The starting design is a 91-residue helical minibinder that sits against the strands of a quercetin dioxygenase-like cupin family protein from Actinomycetota. All structures and binding outcomes here are computed predictions, and none has been measured in an experiment.

Target sequence: MLDRRSLLRTSGVAAAGALGAAAFASAAEASSGPSSGHHPSVPDPTEGVTRTLLQENPSPAKGWKTVQTLVEIPRRRQSGRHSHPGVEVGYIVRGDVLMEFDDGSTVRLRTGDPFFIPSDTVHNARNIGKVTTVMLSTYVVDETKPLVTKH

Starting binder sequence: MEFTPEEQRFAERLQAYARSGGPEWLYATFLLALLRAVPATKDPEVQELLLEMAERHLELAVAADPEGMRPYEAEARRVIARLRERVRAAS

Predicted structure:
């Protein structure tokens, strides 16, 4: 179901940025403008967010590994600004997510939408829906570095 | 929730097949990830969605490599069915 046909059809709808976070990076500045002053009252916006390892295997490229995780982001929570030492390719198993980038651009992603995050690109996945967001994420990353760098 | 020993042995066999590196391993890799995600979350609604996706990816894996998936297809269906039963019983 979520094979190449699903990715192609999704890229034709609203989540076309799933073909590359570079397309996402230039989309919008809405997340960077008005809200920075209103977040200080939230003690930990990342509370309850989990990233559970599903599998980890060598990649064909020497020095790189392939990692798959299940990411869960509760209502009104977010992943926090972070990056990976390689690419992230995945899709939204369930949810309504605003993917935010440091250049101010954003992309909205919904259940079934694919996404792509370029290497070392700082991003934040904000749950804007009414249920826990669930993502199936696949990373191809430098095997010598931690999967997540917080910013 | 955890895999039974039988389910764990199946997951290991599927992983070995997926690591073989042929074009068909991609679908088996996604199937394996979806199956492992079921016990990894505690949300039964998500567990049901993951199982639906696993059924779809099993169909895709078999379609992409009928000969290579033949040893796995029936057991994968039984694993999915038993996981679904346990998800519903635990809800």

The binder's second helix runs through the middle of the site, laying A33, L34, R36, A37 and A40 over a patch formed by target T52, L54, Q68, L70 and L136, while T29 makes a backbone hydrogen bond with target Q55. From the first helix, Q15 and R19 hydrogen-bond to target N57. In the loop after the second helix, T41 hydrogen-bonds to target E72 and D43 forms a salt bridge with target R94. The third helix pairs E45 with that same arginine and sets V46, L50 and M53 against target Y91, V93, R94 and V134.

The first candidate carries L34Y, and predicted binding is essentially unchanged. The tyrosine rests on target L136 as the leucine does, so this spot on the second helix seems to have room for a larger side chain. The binder shifts and picks up contacts elsewhere, including hydrogen bonds from R19 and R36 to the target backbone, but with no net benefit, and the mutation is not kept.

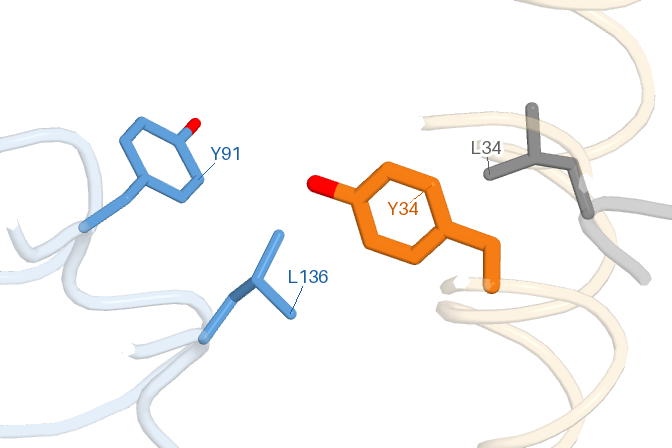
L34Y beside target Y91 and L136, with the old side chain in gray, the new one in orange and target residues in blue. Here and below, any dashes link polar atoms that lie close in one sampled model; the text counts only contacts that most of the models share.

The loop mutation D43S is predicted to be damaging. Aspartate pairs with target R94, whereas the serine variant cannot be placed reliably on the target. Serine is shorter and uncharged, so loss of the salt bridge is the likely cause.

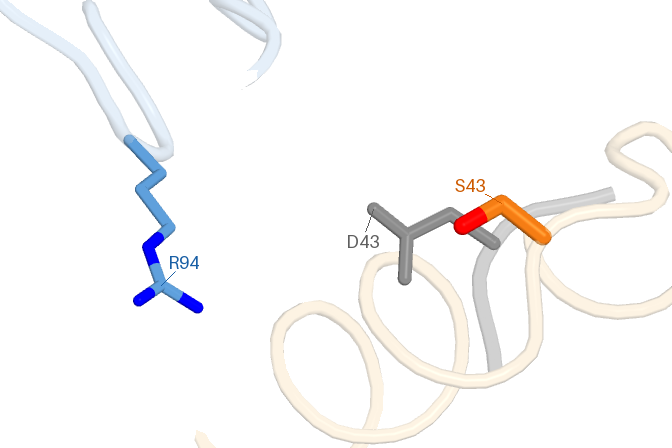
D43S shown with target R94.

R36Q, on the second helix, is predicted to be tolerated. The arginine lies against target L54, while glutamine only grazes L54 and Q55 in a shifted pose. That packing apparently matters little in the starting design, which remains the best design so far.

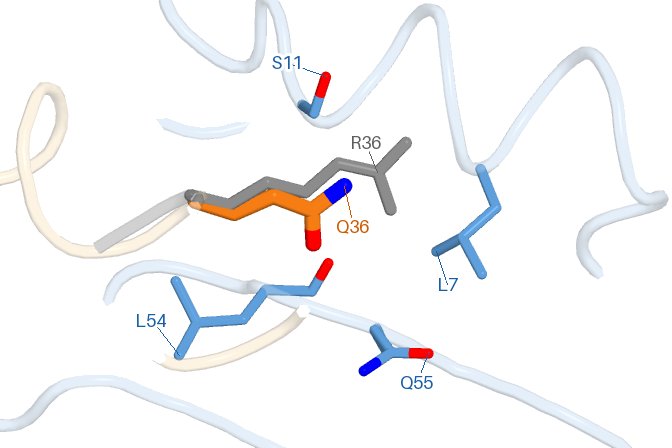
R36Q with target L7, S11, L54 and Q55, the old binder superimposed on the new pose.

With T41I, predicted binding stays about the same. The loop gives up its hydrogen bond to target E72, and isoleucine instead nestles against target L70, E72 and V134. Added nonpolar contact plausibly makes up for the lost polar one. Threonine is retained.

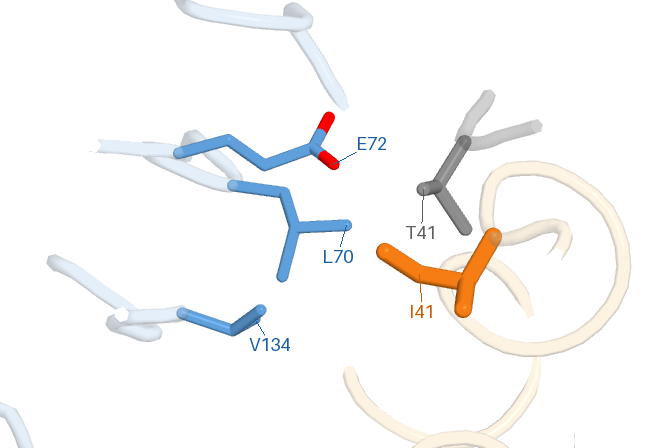
T41I among target L70, E72 and V134.

The candidate combining L26V and H57S is predicted to bind more weakly. L26, on the second helix, has no consistent contact with the target, and H57, on the third, only brushes target Y91. The variant has no dependable pose, which these sparse contacts do not explain, and neither mutation can be singled out.

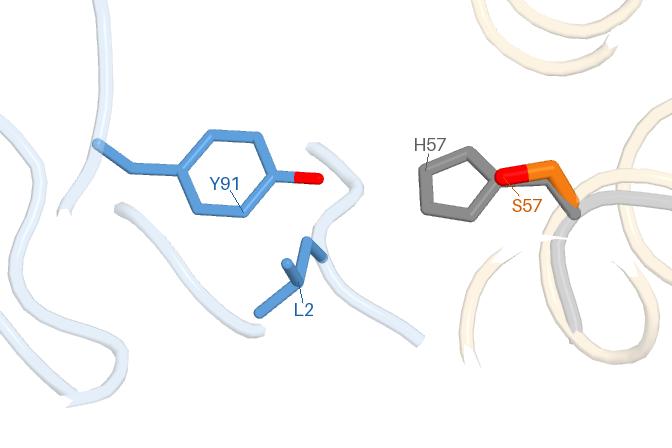
H57S near target L2 and Y91, the variant superimposed on the earlier design's pose.

Next come L34E and A40E together, and predicted binding is greatly improved. At position 34, leucine's packing against target L136 gives way to a glutamate hydrogen bond with target Y91, whose hydroxyl is a natural donor to a carboxylate. E40 lies on target T52 as the alanine does. The binder also resettles, and R36 gains a hydrogen bond to the backbone of target L54. The bond to Y91 is an appealing explanation, but neither mutation is tested alone. Both are carried forward in the new best design so far.

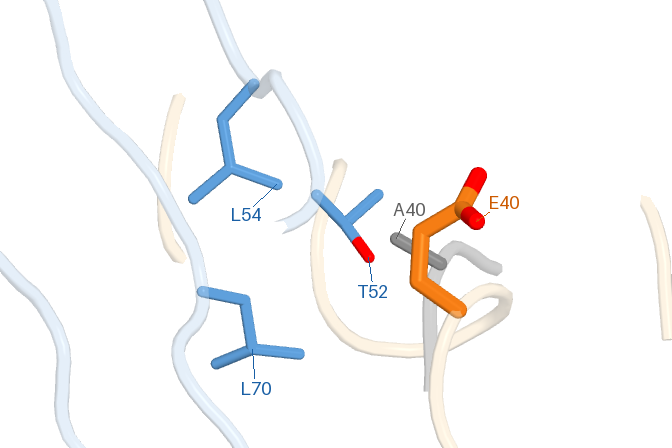
A40E with target T52, L54 and L70.

On that background, F30Y with L49M reduces predicted binding. On the second helix, tyrosine preserves the phenylalanine's contact with target L136 and adds a hydrogen bond to target T138. On the third, methionine covers target V93 and R94 as leucine does. The pose moves, but the contacts reveal no clear culprit. An extra hydrogen bond is no guarantee of a gain, since a hydroxyl must give up water to make it.

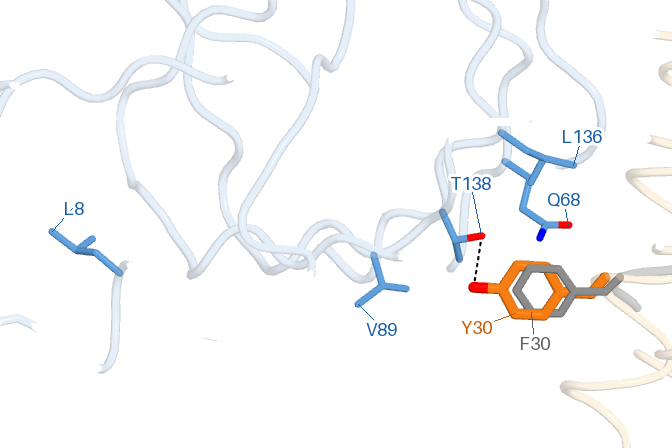
F30Y surrounded by target L8, Q68, V89, L136 and T138.

R36A is predicted to be damaging. The arginine now both packs against target L54 and bonds to its backbone, whereas alanine hardly reaches it, and binder A33 also loses touch with L54 as the pose shifts. The earlier tolerance of glutamine comes from a design without that backbone bond, so the arginine may have become more valuable, or alanine may simply be too small.

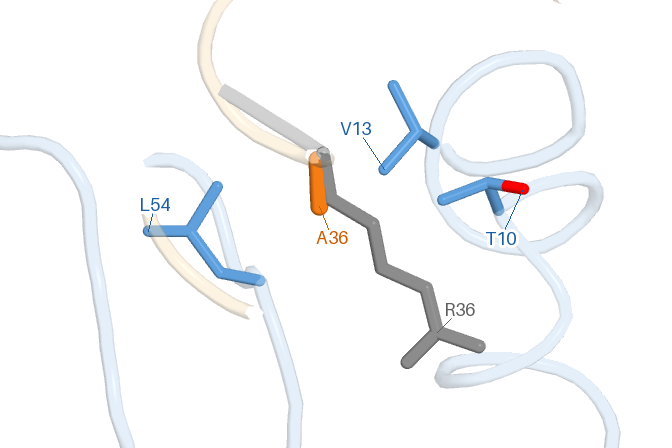
R36A with target T10, V13 and L54, the old binder overlaid on the new pose.

Pairing T29M with E34N leaves predicted binding about where it is. Methionine keeps the backbone hydrogen bond with target Q55 and adds packing against target Q55, T66 and Q68, while asparagine still bonds to target Y91. The binder shifts, and A33 comes away from target L54. Position 34 may need a hydrogen-bonding group more than a charge, although a gain from one mutation could mask a loss from the other. Neither is kept.

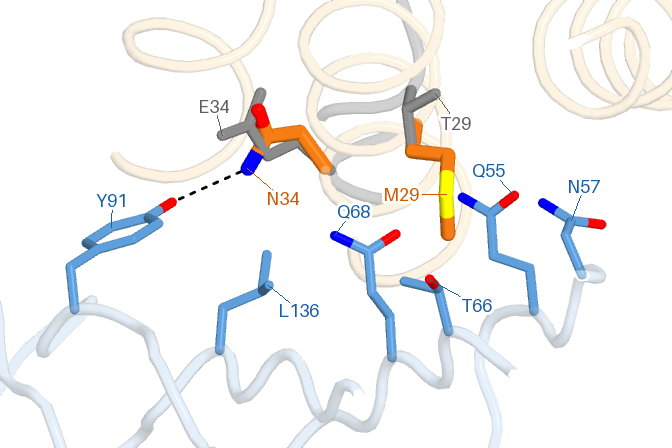
T29M and E34N with target Q55, N57, T66, Q68, Y91 and L136.

The F30I candidate is predicted to bind far more weakly. Phenylalanine sits against target L136, but isoleucine makes only glancing contact with L136 and Q68, and in the altered pose binder R36 no longer packs against target L54. Hydrophobicity alone seems insufficient here, probably because a short, branched side chain lacks the reach and flat face of the ring.

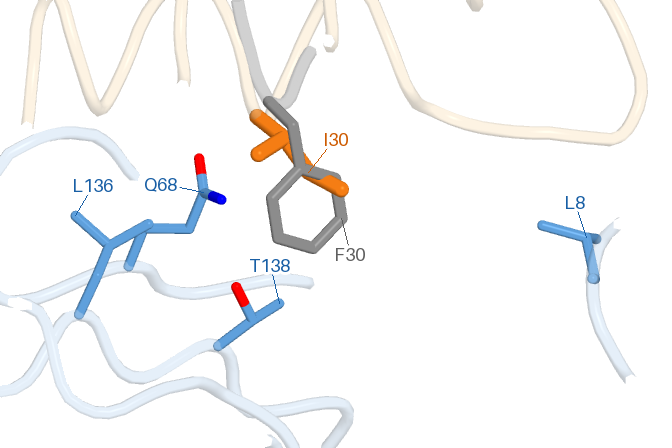
F30I beside target L8, Q68, L136 and T138.

A37Q sharply reduces predicted binding. The alanine methyl on the second helix tucks against target L54 and L70, and with glutamine no convincing bound arrangement emerges. Most likely a long polar side chain cannot fit where the helix comes so close to these leucines.

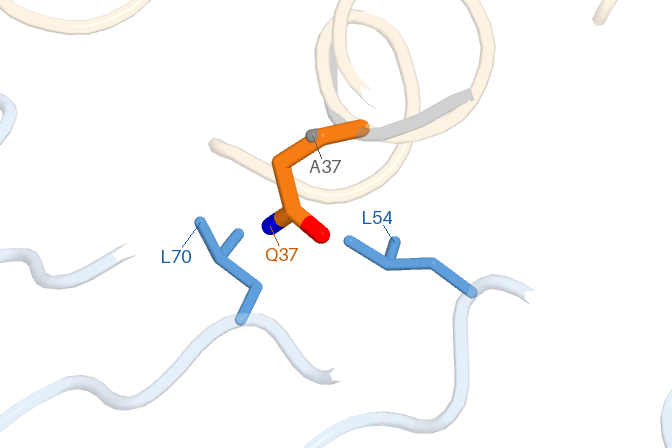
A37Q at target L54 and L70, the variant placed on the earlier design's pose.

A18V, in the first helix, is predicted to be advantageous. Alanine makes no persistent contact with the target, while valine just reaches target Q55 and N57. So light a touch hardly accounts for the gain, though the larger side chain might fill space at the rim or steady the binder's own helices. This candidate becomes the best design so far.

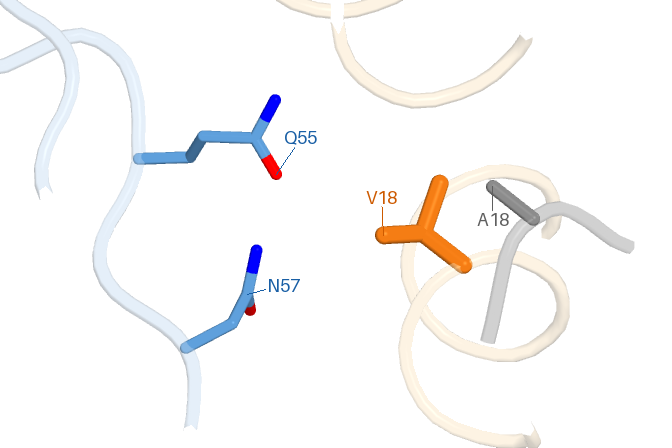
A18V near target Q55 and N57.

F30V together with E34R is predicted to be severely damaging. The original residues pack against target L136 and hydrogen-bond to target Y91, respectively, and the variant has no trustworthy pose. Given the result with isoleucine, valine at position 30 could be enough to explain this. Arginine also reverses the charge and adds length at position 34, but its share cannot be separated.

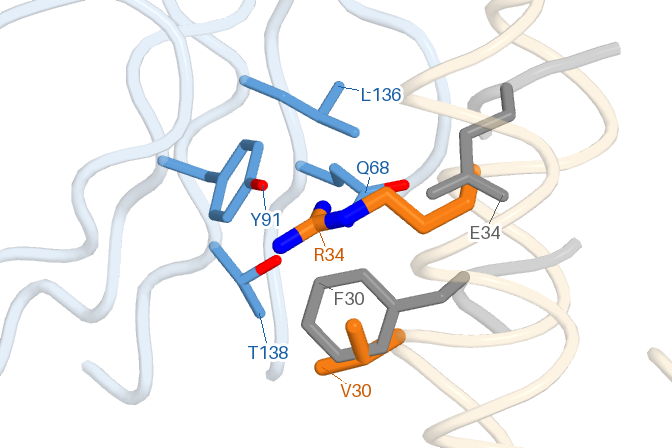
F30V and E34R with target Q68, Y91, L136 and T138.

With T41R, the binder is predicted to bind more weakly. Threonine's hydrogen bond to target E72 becomes a salt bridge, with packing against target L70 and E72, and binder W25 gains contact with target T66. However, the new arginine also lies close to target R94. Repulsion there may outweigh the gains, particularly as R94 is the partner of binder D43 and E45.

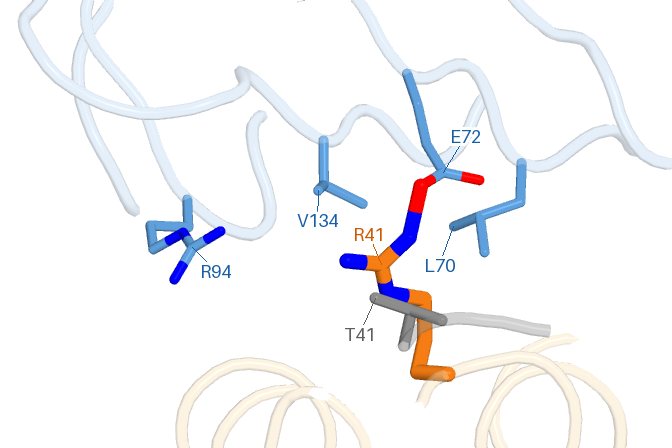
T41R among target L70, E72, R94 and V134.

For R36F combined with D43Y, predicted binding is greatly reduced, and the binder's placement becomes uncertain. Phenylalanine cannot reproduce the arginine's hydrogen bond to the backbone of target L54, nor can tyrosine replace the aspartate's salt bridge with target R94. Either loss could contribute, in keeping with R36A and D43S.

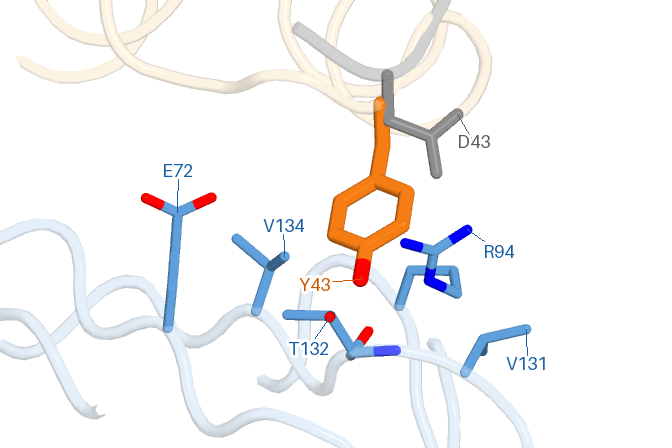
D43Y with target E72, R94, V131, T132 and V134, the variant overlaid on the earlier design's pose.

L32K, on the second helix, is predicted to be damaging. Lysine keeps the leucine's packing against target Q55 and adds a hydrogen bond to it. But the binder moves, and R19 loses its hold on target N57 and on the backbone of target E56. The local gain appears to cost more at the first helix than it is worth.

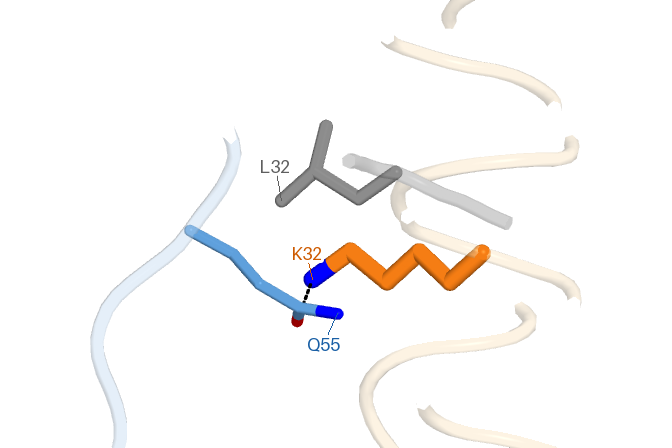
L32K next to target Q55.

Back in the loop, T41N reduces predicted binding. Asparagine hydrogen-bonds to target E72 just as threonine does, though in a shifted pose, so that bond does not explain the difference. With isoleucine tolerated in the starting design and both arginine and asparagine unfavorable here, the position may prefer a compact, beta-branched side chain.

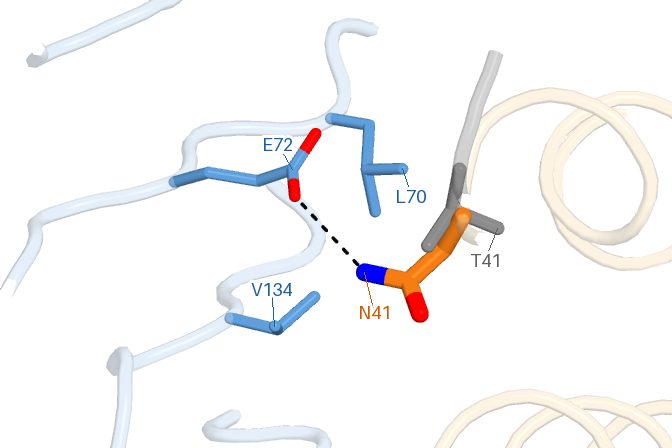
T41N beside target L70, E72 and V134.

The A33G candidate is predicted to bind more tightly. Alanine presses against target L54, Q68 and L136, whereas glycine only skims these residues and target Q55, and binder W25 gains packing against target T66. Glycine usually costs helix stability, but removing the methyl may let the second helix seat more comfortably on the strands. The mutation is kept.

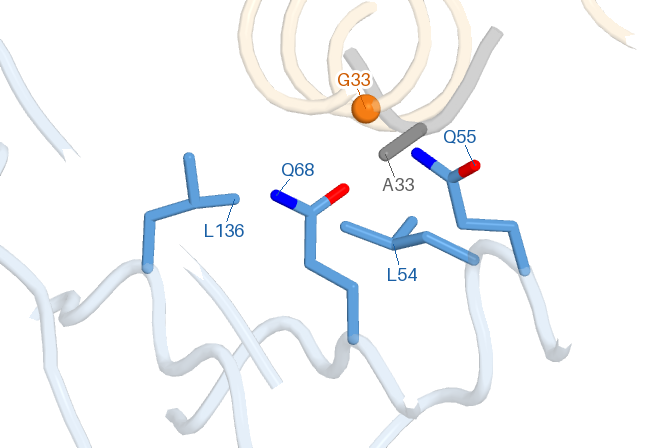
A33G with target L54, Q55, Q68 and L136.

That candidate is the best design overall. It carries A18V, A33G, L34E and A40E, has a confidently modelled interface, and is predicted to bind far more tightly than the starting design.

Final binder sequence: MEFTPEEQRFAERLQAYVRSGGPEWLYATFLLGELRAVPETKDPEVQELLLEMAERHLELAVAADPEGMRPYEAEARRVIARLRERVRAAS

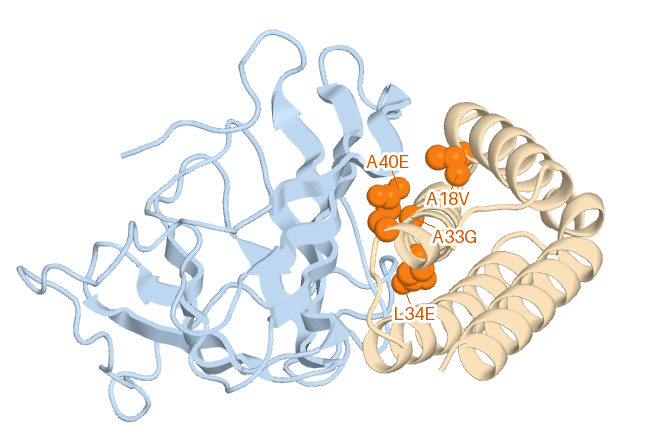
The whole final complex, with the target in pale blue, the binder in pale orange and the side chains that differ from the start as orange spheres.

Against this target, the predictions favor a second helix that is small where it approaches the strands and larger where it has to reach. That means glycine at binder position 33, alanine at 37 against target L54 and L70, and phenylalanine at 30 against target Y91 and L136. Leucine at 32 suits target Q55, and arginine at 36 both covers target L54 and bonds to its backbone. Position 34 appears well served by a hydrogen-bond partner for target Y91, although the large predicted gain belongs to the glutamates at 34 and 40 jointly.

Around that core, the favored design holds target N57 with Q15 and R19, has valine at 18, and rests W25 on target P60 and T66. At the other end, acidic D43 and E45 meet target R94, while nonpolar V46, L49, L50 and M53 cover the surface around target Y91, V93 and V134. The predictions argue against bulk at binder position 37, a short branched residue at 30, alanine at 36, loss of the acid at 43, lysine at 32, and arginine or asparagine at 41. They also favor judging a new hydrogen bond or salt bridge by what happens around it, since it can come with a nearby like charge or the loss of contacts elsewhere.